Side-chain replacements in an antibody Fv modelled against a bacterial nucleotidyl transferase domain

A surface that mixes exposed backbone, nonpolar side chains and charges poses an awkward chemical problem, because a binder must cover the greasy parts without leaving polar groups buried and unpaired. The site considered here was of that kind: a loop running into a leucine-rich helix, bordered by strands bearing glutamate, arginine and histidine. It belonged to a polymerase nucleotidyl transferase domain-containing protein from the Terrabacteria group. All structures and binding effects described here were computed, and none was observed experimentally.

Target sequence: MLAVAEIADGVKEVAADYPVERIELFGSYAQNRATDNSDVDLLVEFTSLAVSLLTLSSLRRNLENRLGVSVDLVHLPLPEGSFLDVGETVMLYER

Starting antibody Fv: VH: EVQLLESGGGLVQPGGSLRLTCATSGFTFDDYLMSWVRQAPGKGLEWVSSYREYNGLEYYADSVKGRFTISRDNSKSTLSLHMNSLRAEDSALYFCAKLEISDDDGAGLGSWGQGTLVTVSS VL: DIQMTQSPSTLSASVGDRVTITCRASQSIYKLLAWYQQKPGKAPKLLIYTASNLQSGVPSRFSGSGSGTEFTLTISSLQPDDFATYYCQHDKSRTITFGQGTKVEIK

Backbone model:
């Protein structure tokens, strides 16, 4: 199980190579309720609405490789209210 | 060969509604956003809305937010633009276009339909 | 939020001339810019994507350059088929915005 500081360090290192504006942590890790089975849940905003599927897959894989844990990427902006309640977030990376 | 054919344009009164459709064919497995772009008579191009095929995300220009809704039909062979609370400034030729995304994140509206005309007039 | 301003608005030129059209963004759009050609009564045609990449089937007399806030479209030797209106367009963040257009007319 990772500390939030370890997640932040890994995210900053990987995100610098991708067309990312910002990444925020949410879910169990953001709320200090993570277990050994918890995914790292990340909100991501890209520099363009048109980032390729190859770039998306590469970003997720490199984050998983760097952190050693499963990563769930959720693209910003969130649809209004109906799909996901993220709660409070922690800013990890901003371009 | 990508083919896009718009329909559903016509004459409508202010405050009225229209549903535009774009019949689509000839797509590969490449990633893309289906888009609506409009052009008022004698004016430039104005982006209206886009729909990201792989995850269903919807994007809107500020001028149409809350009034227009983009959607994809069950078969994914038809794109729709539901236009409500229409105003005179919505009068335009409405193009359906495919925003193509290259593997290195280059993007461009590479395929266009012929357009369908919407006129909002008393 | 990001304003796109083309210059000139209208340009008169002769066949064989070198033509340059400029597009300025109010803030950096990196290289997220495309160029389009439109003739009266027709749909726009993509010429250039990612500031400088020539779309398949577009003549090599068209070229694009720039990054950040300032971009150019160049036609090295204007042909009769090139009299048209040209638009730049960005796709930064969550929106797509076109410039106001540049009309290239016969002198």
């Amino acid at each position: 199980m990772l500390a939030v500081a370890e997640i932040a360090d890994g995210v900053k290192e990987v995100a610098a190579d991708y067309p990312v504006e910002r990444i925020e942590l949410f879910g169990s890790y953001a709320q200090n309720r993570a277990t050994d089975n918890s995914d790292v849940d990340l909100l991501v905003e890209f520099t363009s609405l048109a980032v390729s599927l190859l770039t998306l897959s590469s970003l997720r894989r490199n984050l998983e490789n760097r952190l050693g844990v499963s990563v769930d990427l959720v693209h910003l902006p969130l649809p209004e209210g109906s799909f996901l309640d993220v709660g409070e977030t922690v800013m990890l990376y901003e371009r | 060969e990508v083919q896009l054919l718009e329909s559903g344009g016509g004459l409508v009164q202010p405050g009225g509604s229209l549903r535009l459709t774009c019949a689509t064919s000839g797509f590969t497995f490449d990633d893309y956003l289906m888009s609506w772009v409009r052009q008022a008579p004698g004016k430039g191009l104005e982006w209206v809305s886009s729909y990201r095929e792989y995850n269903g995300l919807e994007y809107y220009a500020d001028s149409v937010k809350g009034r227009f809704t983009i959607s994809r039909d069950n078969s994914k062979s038809t794109l729709s633009l539901h236009m409500n609370s229409l105003r005179a400034e919505d009068s335009a030729l409405y193009f359906c276009a495919k925003l193509e995304i290259s593997d290195d994140d280059g993007a461009g509206l590479g395929s266009w339909g012929q357009g369908t005309l919407v006129t909002v007039s008393s | 939020d990001i304003q796109m301003t083309q210059s000139p608005s209208t340009l008169s030129a002769s066949v064989g001339d070198r033509v340059t059209i400029t597009c300025r963004a109010s803030q950096s759009i990196y290289k997220l810019l495309a160029w389009y050609q439109q003739k009266p009564g027709k749909a726009p045609k993509l010429l250039i994507y990612t500031a400088s990449n020539l779309q398949s089937g577009v003549p090599s007399r068209f070229s694009g350059s720039g990054s950040g806030t300032e971009f150019t479209l160049t036609i090295s030797s204007l042909q009769p088929d090139d009299f048209a209106t040209y638009y730049c367009q960005h796709d930064k963040s969550r929106t797509i915005t076109f410039g106001q257009g540049t009309k290239v007319e016969i002198k």

Residues were numbered sequentially along each chain, without a standard antibody scheme. Each candidate was built on the current lead, the best design up to that point, and compared with it.

The first candidate combined light-chain Leu32→Gly/Arg94→Asn. Leu32, in CDR-L1, had rested against target Thr47 and Ser48. Arg94, in CDR-L3, had formed a salt bridge with target Glu45 and lain against target Pro77, close to the like charge of target Arg22. Computed binding went down sharply, and no reliable binding mode emerged. Glycine offers no side chain for packing and asparagine no charge for a salt bridge, so either replacement could have been responsible.

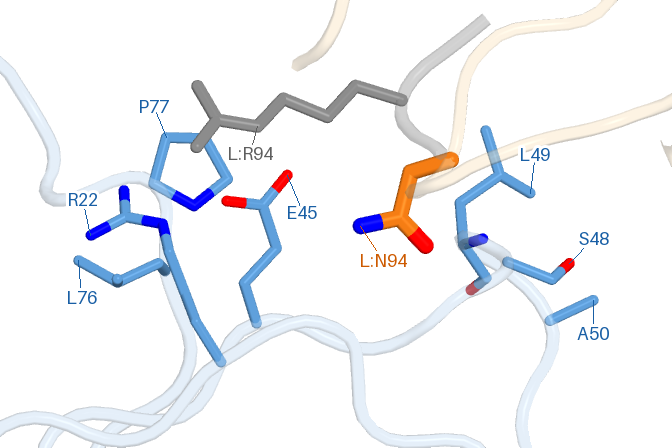
Light-chain Arg94→Asn, overlaid on the earlier pose near target Arg22, Glu45 and Pro77, with the old side chain gray, the new one orange and target residues blue. The close-ups each come from a single predicted structure, whose polar contacts are dashed; only those that persist from model to model count as bonds in the text.

Heavy-chain Tyr54→Ile/Asp103→Glu altered two loops. Tyr54, in CDR-H2, had covered target Leu53, Leu56 and His75 and hydrogen-bonded to that histidine. Asp103, in CDR-H3, had touched target Leu54 and bonded through its backbone to target Ser52. The candidate was far inferior by the score, and its position on the target was uncertain. Isoleucine cannot form a side-chain hydrogen bond, and the longer glutamate may have fitted poorly, but these effects were not separated.

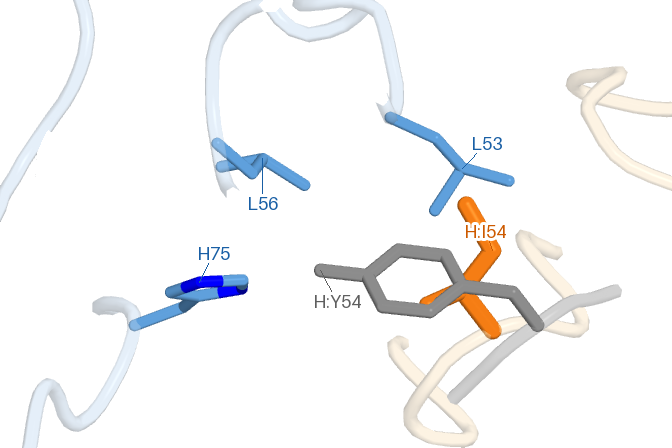
Heavy-chain Tyr54→Ile beside target Leu53, Leu56 and His75.

Light-chain Ser93→Arg changed a CDR-L3 residue whose backbone had paired with that of target Thr47 and Leu49. Computed binding went down. Arg93 kept the backbone pairing, leaned on target Glu21 and added a salt bridge to target Glu45, so the contacts alone did not explain the decline. One possibility was that a second arginine offered little to a glutamate already paired with light-chain Arg94, while crowding positive charge into the loop.

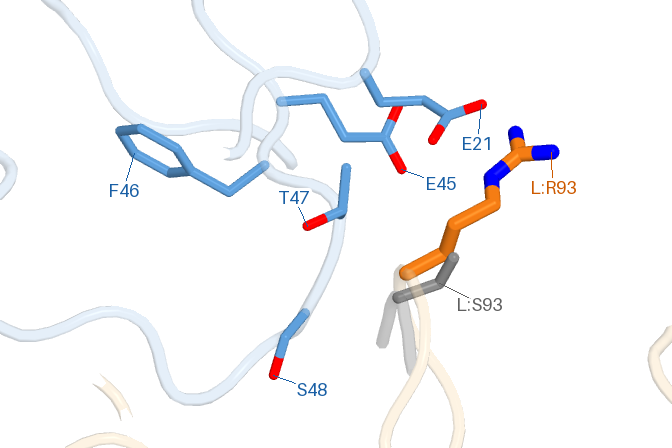
Light-chain Ser93→Arg near target Glu21, Glu45 and Thr47.

Heavy-chain Arg52→Lys/Tyr59→Gln lay within CDR-H2. Arg52 had donated hydrogen bonds to the backbone of target Leu49 and Val51, and Tyr59 had lain against Leu49. By the score this pair was much inferior, and the complex could not be modelled with confidence. Lysine bridges two backbone carbonyls less readily than arginine, and glutamine gives a leucine less nonpolar cover than an aromatic ring does. Either difference might have mattered.

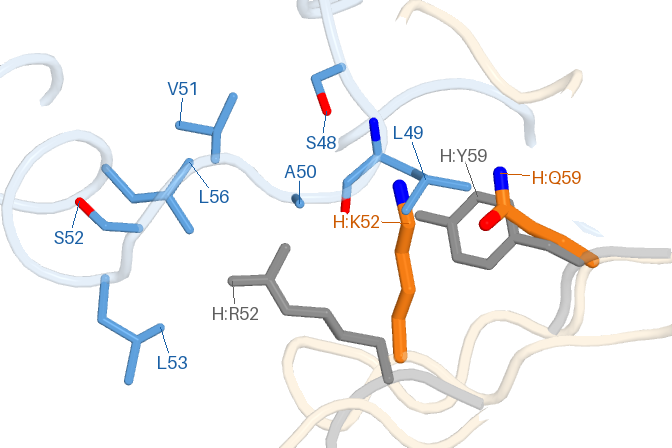
Heavy-chain Arg52→Lys/Tyr59→Gln, overlaid on the earlier pose beside target Leu49, Ala50 and Val51.

Heavy-chain Asp103→His was paired with light-chain Tyr30→Trp. Asp103 had met target Ser52 and Leu54, while Tyr30, in CDR-L1, had hydrogen-bonded to target Glu21 and nestled against target Thr47 and Arg95. Computed binding fell steeply, leaving no dependable pose. Tryptophan is bulkier than tyrosine and places its hydrogen-bond donor differently, which may have spoiled the link to Glu21, although the histidine could equally have been at fault.

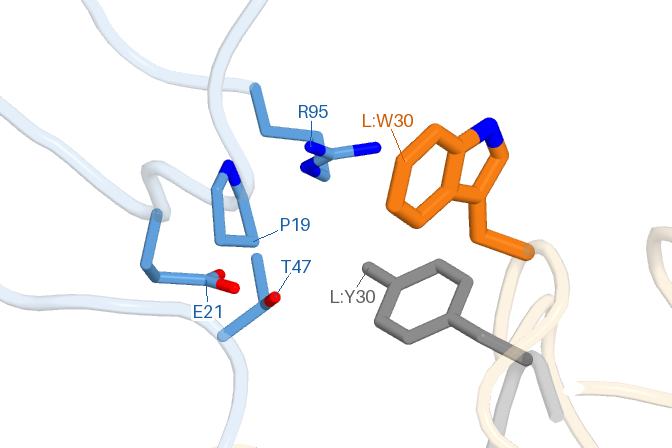
Light-chain Tyr30→Trp among target Pro19, Glu21, Thr47 and Arg95.

The next candidate joined heavy-chain Tyr59→Arg to light-chain Tyr30→Ile, replacing the ring against target Leu49 and the ring against target Glu21, Thr47 and Arg95. It was far inferior by the score, with no trustworthy placement. Arginine would bring a charge up to a nonpolar side chain, and isoleucine has no hydroxyl to offer a glutamate. Both were plausible causes.

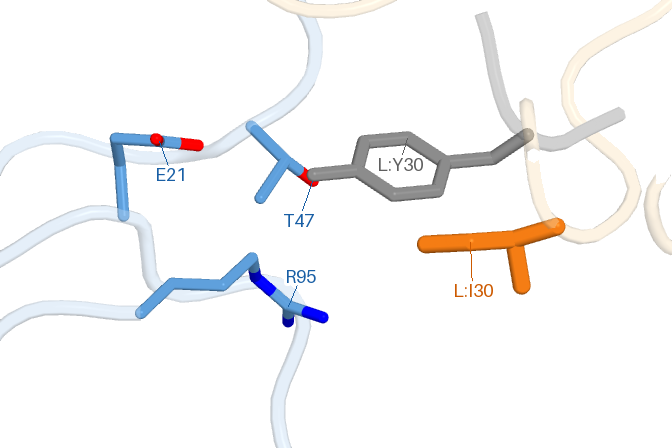
Light-chain Tyr30→Ile beside target Glu21, Thr47 and Arg95.

Heavy-chain Arg52→Tyr was tried alone, at the residue that had bonded to the backbone of target Leu49 and Val51. Computed binding dropped a long way, and the docking became uncertain. A rigid ring may have been hard to accommodate between the target loop and the neighbouring heavy-chain Tyr54. Because the replacement also removed the arginine's hydrogen bonds, the result did not show whether bulk or lost bonding mattered more.

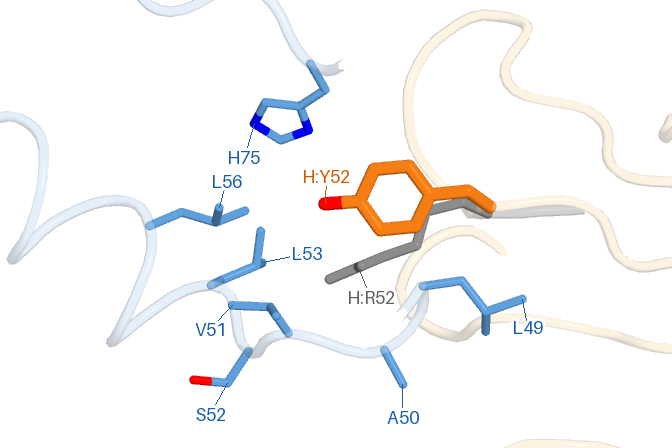
Heavy-chain Arg52→Tyr, overlaid on the earlier pose near target Leu49, Val51 and Leu53.

Light-chain Lys92→Tyr affected a CDR-L3 residue that had only grazed target Glu21, Thr47 and Ser48. The candidate was markedly inferior by the score and gave no convincing complex. Such faint contacts did not account for so large an effect. The lysine may have helped through its charge near Glu21, or the ring may have disturbed a loop whose adjacent residues bonded to the target.

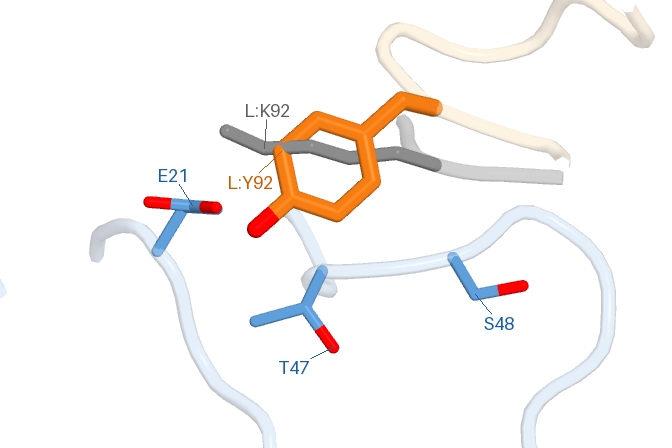
Light-chain Lys92→Tyr, overlaid on the earlier pose near target Glu21, Thr47 and Ser48.

Light-chain Asp91→His replaced a residue that had hydrogen-bonded to target Ser48 through both backbone and side chain. Computed binding went up, and this candidate became the current lead. His91 made only glancing contact with target Thr47, Ser48, Leu49 and Ala50, so no new bond explained the gain. Removing a carboxylate from beside an uncharged loop may have lowered the cost of shedding water on binding.

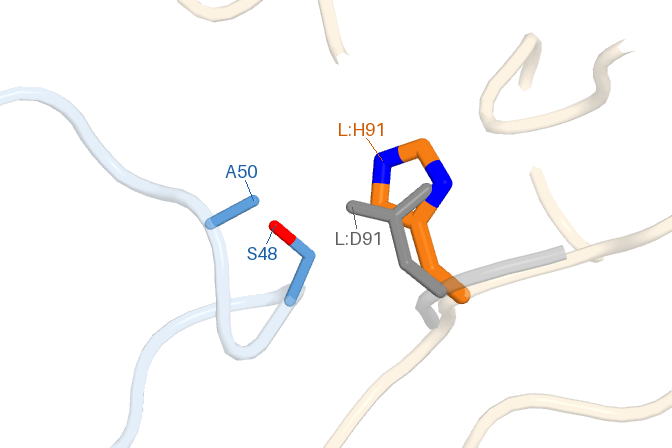
Light-chain Asp91→His beside target Ser48 and Ala50.

On that background, heavy-chain Tyr54→Ile was combined with the reversal light-chain His91→Asp. Tyr54 had covered target Leu53 and Leu56 and bonded to target His75, while His91 had brushed the target loop around Ser48. The result was far inferior by the score. Asp91 regained its bonds to Ser48, but Ile54 reached only Leu53, and heavy-chain Asp105 stopped packing against target Thr55. The reversal presumably surrendered the earlier gain, and isoleucine, with less reach and no polar group, may have deepened the loss.

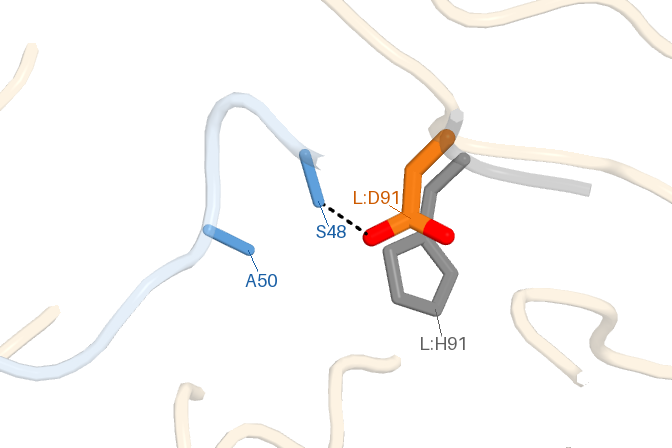
Light-chain His91→Asp beside target Ser48 and Ala50.

Heavy-chain Arg52→Ala/Tyr54→Gln replaced both the arginine bonded to the backbone of target Leu49 and Val51 and the tyrosine spanning target Leu53, Leu56 and His75. This candidate was superior by the score and, retaining light-chain His91, took over as the current lead. Ala52 had no persistent contact with the target, but Gln54 now hydrogen-bonded to the Val51 backbone while still touching Leu53. Heavy-chain Asp31 gained contact with target Ser52, and heavy-chain Ile101 with Val51. The glutamine seemed to have inherited part of the arginine's role, and the smaller side chains may have allowed a closer approach. Neither replacement was tested alone, so the credit belonged to the pair.

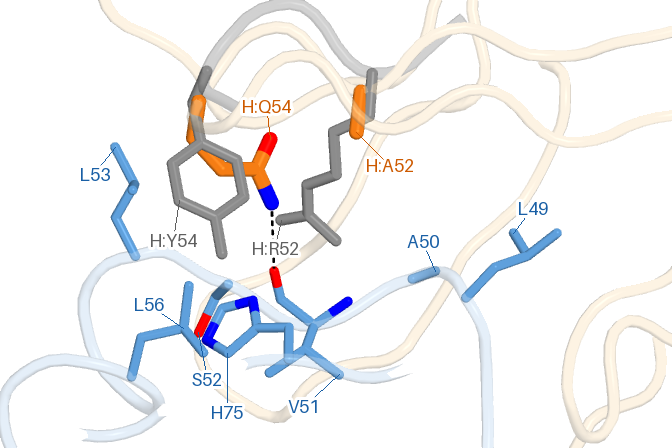
Heavy-chain Arg52→Ala/Tyr54→Gln near target Leu49, Val51, Leu53, Leu56 and His75.

Heavy-chain Ala52→Tyr was then introduced with light-chain Ser93→Arg. The alanine had made no lasting contact, whereas the serine had paired with the backbone of target Thr47 and Leu49. Computed binding went down greatly, and no well-defined pose remained. Both incoming residues had been unfavourable on the starting design, and their added bulk may have hindered the two chains together.

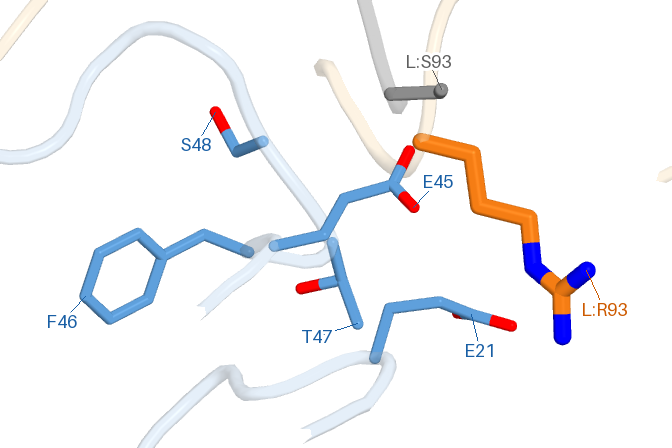
Light-chain Ser93→Arg near target Glu21, Glu45, Thr47 and Ser48.

Heavy-chain Ala52→Tyr was also examined by itself, again replacing a side chain that had stood largely clear of the target. It was inferior by the score, though less severely than the pair. Tyr52 hydrogen-bonded to the backbone of target Val51, but heavy-chain Asn55 lost its bond to target His75 and heavy-chain Leu57 its contact with target Pro79. The ring appeared to gain one bond by displacing the rest of CDR-H2, consistent with limited room at this position.

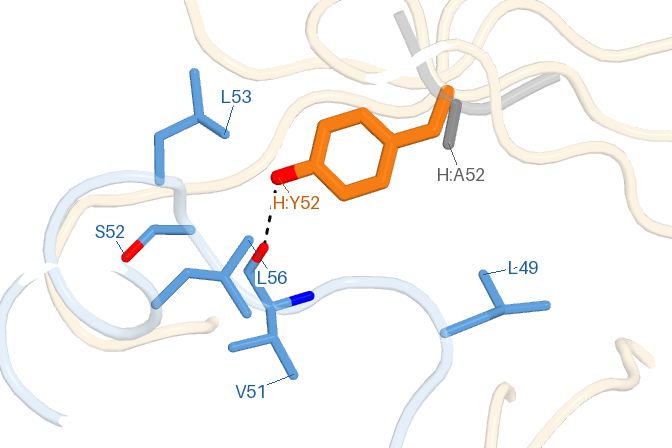
Heavy-chain Ala52→Tyr near target Leu49, Val51 and Leu53.

Heavy-chain Asn55→Arg changed the CDR-H2 residue that had hydrogen-bonded to target His75. Computed binding was essentially unchanged, and the current lead was kept. Arg55 bonded to the backbone of target Val51 and lay against target Leu56 and His75. The hydrogen bond to His75 was gone, as was one that light-chain His91 had by then formed with target Ser48. Gains and losses apparently balanced.

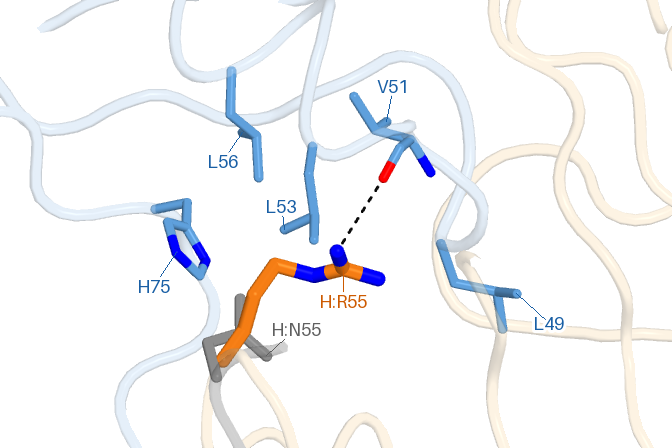
Heavy-chain Asn55→Arg near target Val51, Leu56 and His75.

Heavy-chain Tyr59→Pro replaced a ring that, in the current lead, had contacted both target Leu49 and Pro77. The candidate proved far inferior by the score and could not be placed reliably. Proline would cover less of this nonpolar patch and might distort the backbone. Together with the glutamine and arginine candidates, the result suggested that the ring mattered, although only proline was tested in isolation.

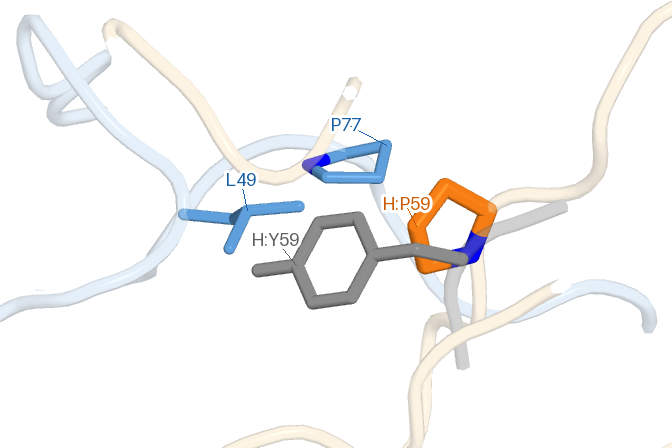
Heavy-chain Tyr59→Pro, overlaid on the earlier pose beside target Leu49 and Pro77.

Heavy-chain Ser102→Arg was combined with light-chain Ser93→Arg. Ser102, in CDR-H3, had scarcely reached target Ser52, and Ser93 had paired with the backbone of target Thr47 and Leu49. Computed binding declined heavily. Arg102 remained marginal, while Arg93 formed salt bridges with target Glu21 and Glu45 and packed against them and Thr47. It kept its backbone bond to Thr47, but the one to Leu49 passed to light-chain Lys92. Light-chain Tyr30 lost contact with Thr47, and light-chain Leu32 with both Thr47 and target Ser48. The new salt bridges seemed to come at the expense of the light chain's fit, although a contribution from Arg102 could not be excluded.

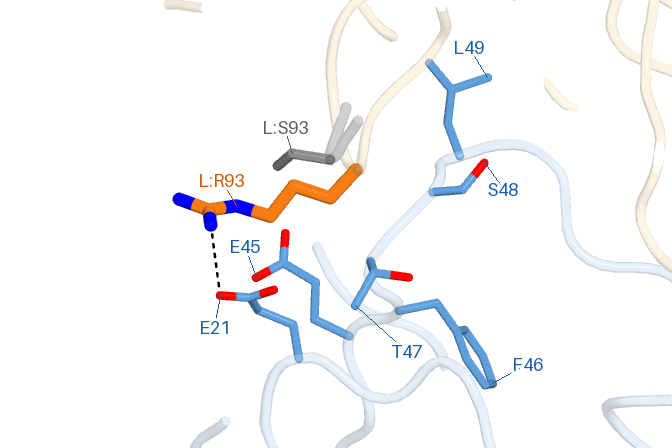
Light-chain Ser93→Arg near target Glu21, Glu45, Thr47 and Leu49.

Light-chain Arg94→Ser replaced the residue that had paired with target Glu45, touched target Pro77 and sat near target Arg22. By the score it was greatly inferior. Ser94 retained only the Pro77 contact. Heavy-chain Asn55 gained packing against target His75, but backbone hydrogen bonds were lost from heavy-chain Asp103 to target Ser52 and from light-chain His91 to target Ser48. The salt bridge probably outweighed any repulsion from Arg22 and helped to anchor the whole pose, in keeping with the earlier asparagine candidate.

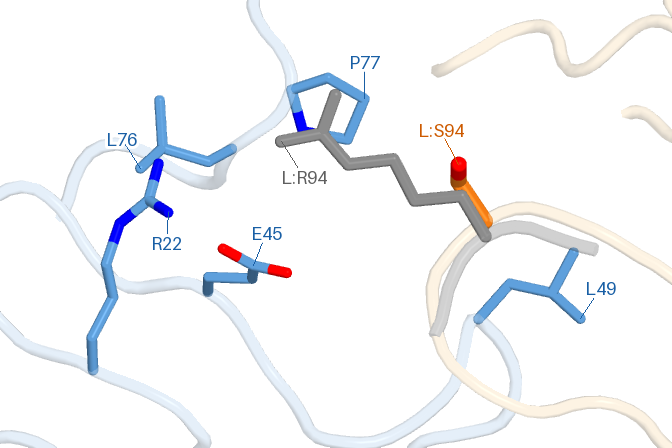
Light-chain Arg94→Ser near target Arg22, Glu45 and Pro77.

The best design overall carried heavy-chain Arg52→Ala/Tyr54→Gln and light-chain Asp91→His. It was far superior to the starting antibody by the score, and its interface was predicted with confidence.

Final antibody Fv: VH: EVQLLESGGGLVQPGGSLRLTCATSGFTFDDYLMSWVRQAPGKGLEWVSSYAEQNGLEYYADSVKGRFTISRDNSKSTLSLHMNSLRAEDSALYFCAKLEISDDDGAGLGSWGQGTLVTVSS VL: DIQMTQSPSTLSASVGDRVTITCRASQSIYKLLAWYQQKPGKAPKLLIYTASNLQSGVPSRFSGSGSGTEFTLTISSLQPDDFATYYCQHHKSRTITFGQGTKVEIK

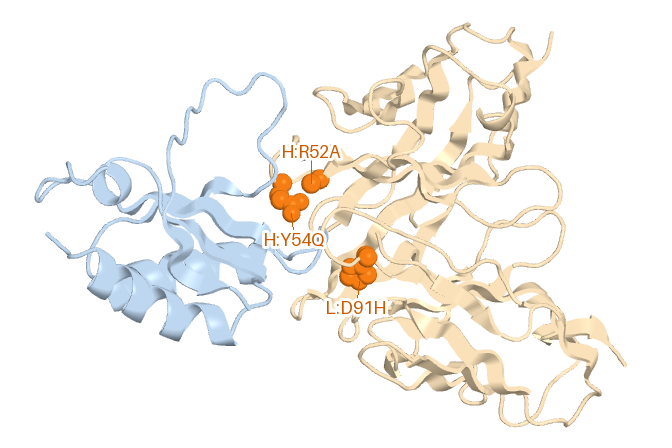
The whole final complex, with the target pale blue, the binder pale orange and the side chains that differ from the start as orange spheres.

The predictions favoured a binder that followed the target's backbone closely from Thr47 to Thr55. On the light chain, this meant a small Ser93 pairing with target Thr47 and Leu49, histidine in preference to aspartate at position 91 beside target Ser48, and Lys92 left in place. Light-chain Arg94 supplied the salt bridge to target Glu45. Light-chain Tyr30, with its hydroxyl on target Glu21, and Leu32 covered target Thr47, although these two were only ever replaced in combinations.

On the heavy chain, the predictions favoured a small Ala52 together with a polar Gln54 reaching the backbone of target Val51, and an aromatic Tyr59 over target Leu49 and Pro77. Heavy-chain Asp31, Ile101, Asp103 and Asp105 held the target stretch from Ala50 to Thr55 by packing and hydrogen bonds, though their individual roles were not isolated, and heavy-chain position 55 accepted asparagine or arginine. The changes to avoid were tyrosine at heavy-chain 52 or light-chain 92, proline at heavy-chain 59, arginine at light-chain 93, loss of the arginine at light-chain 94 and, less certainly, isoleucine at heavy-chain 54. An added hydrogen bond or salt bridge did not raise predicted binding when it came with the loss of neighbouring contacts.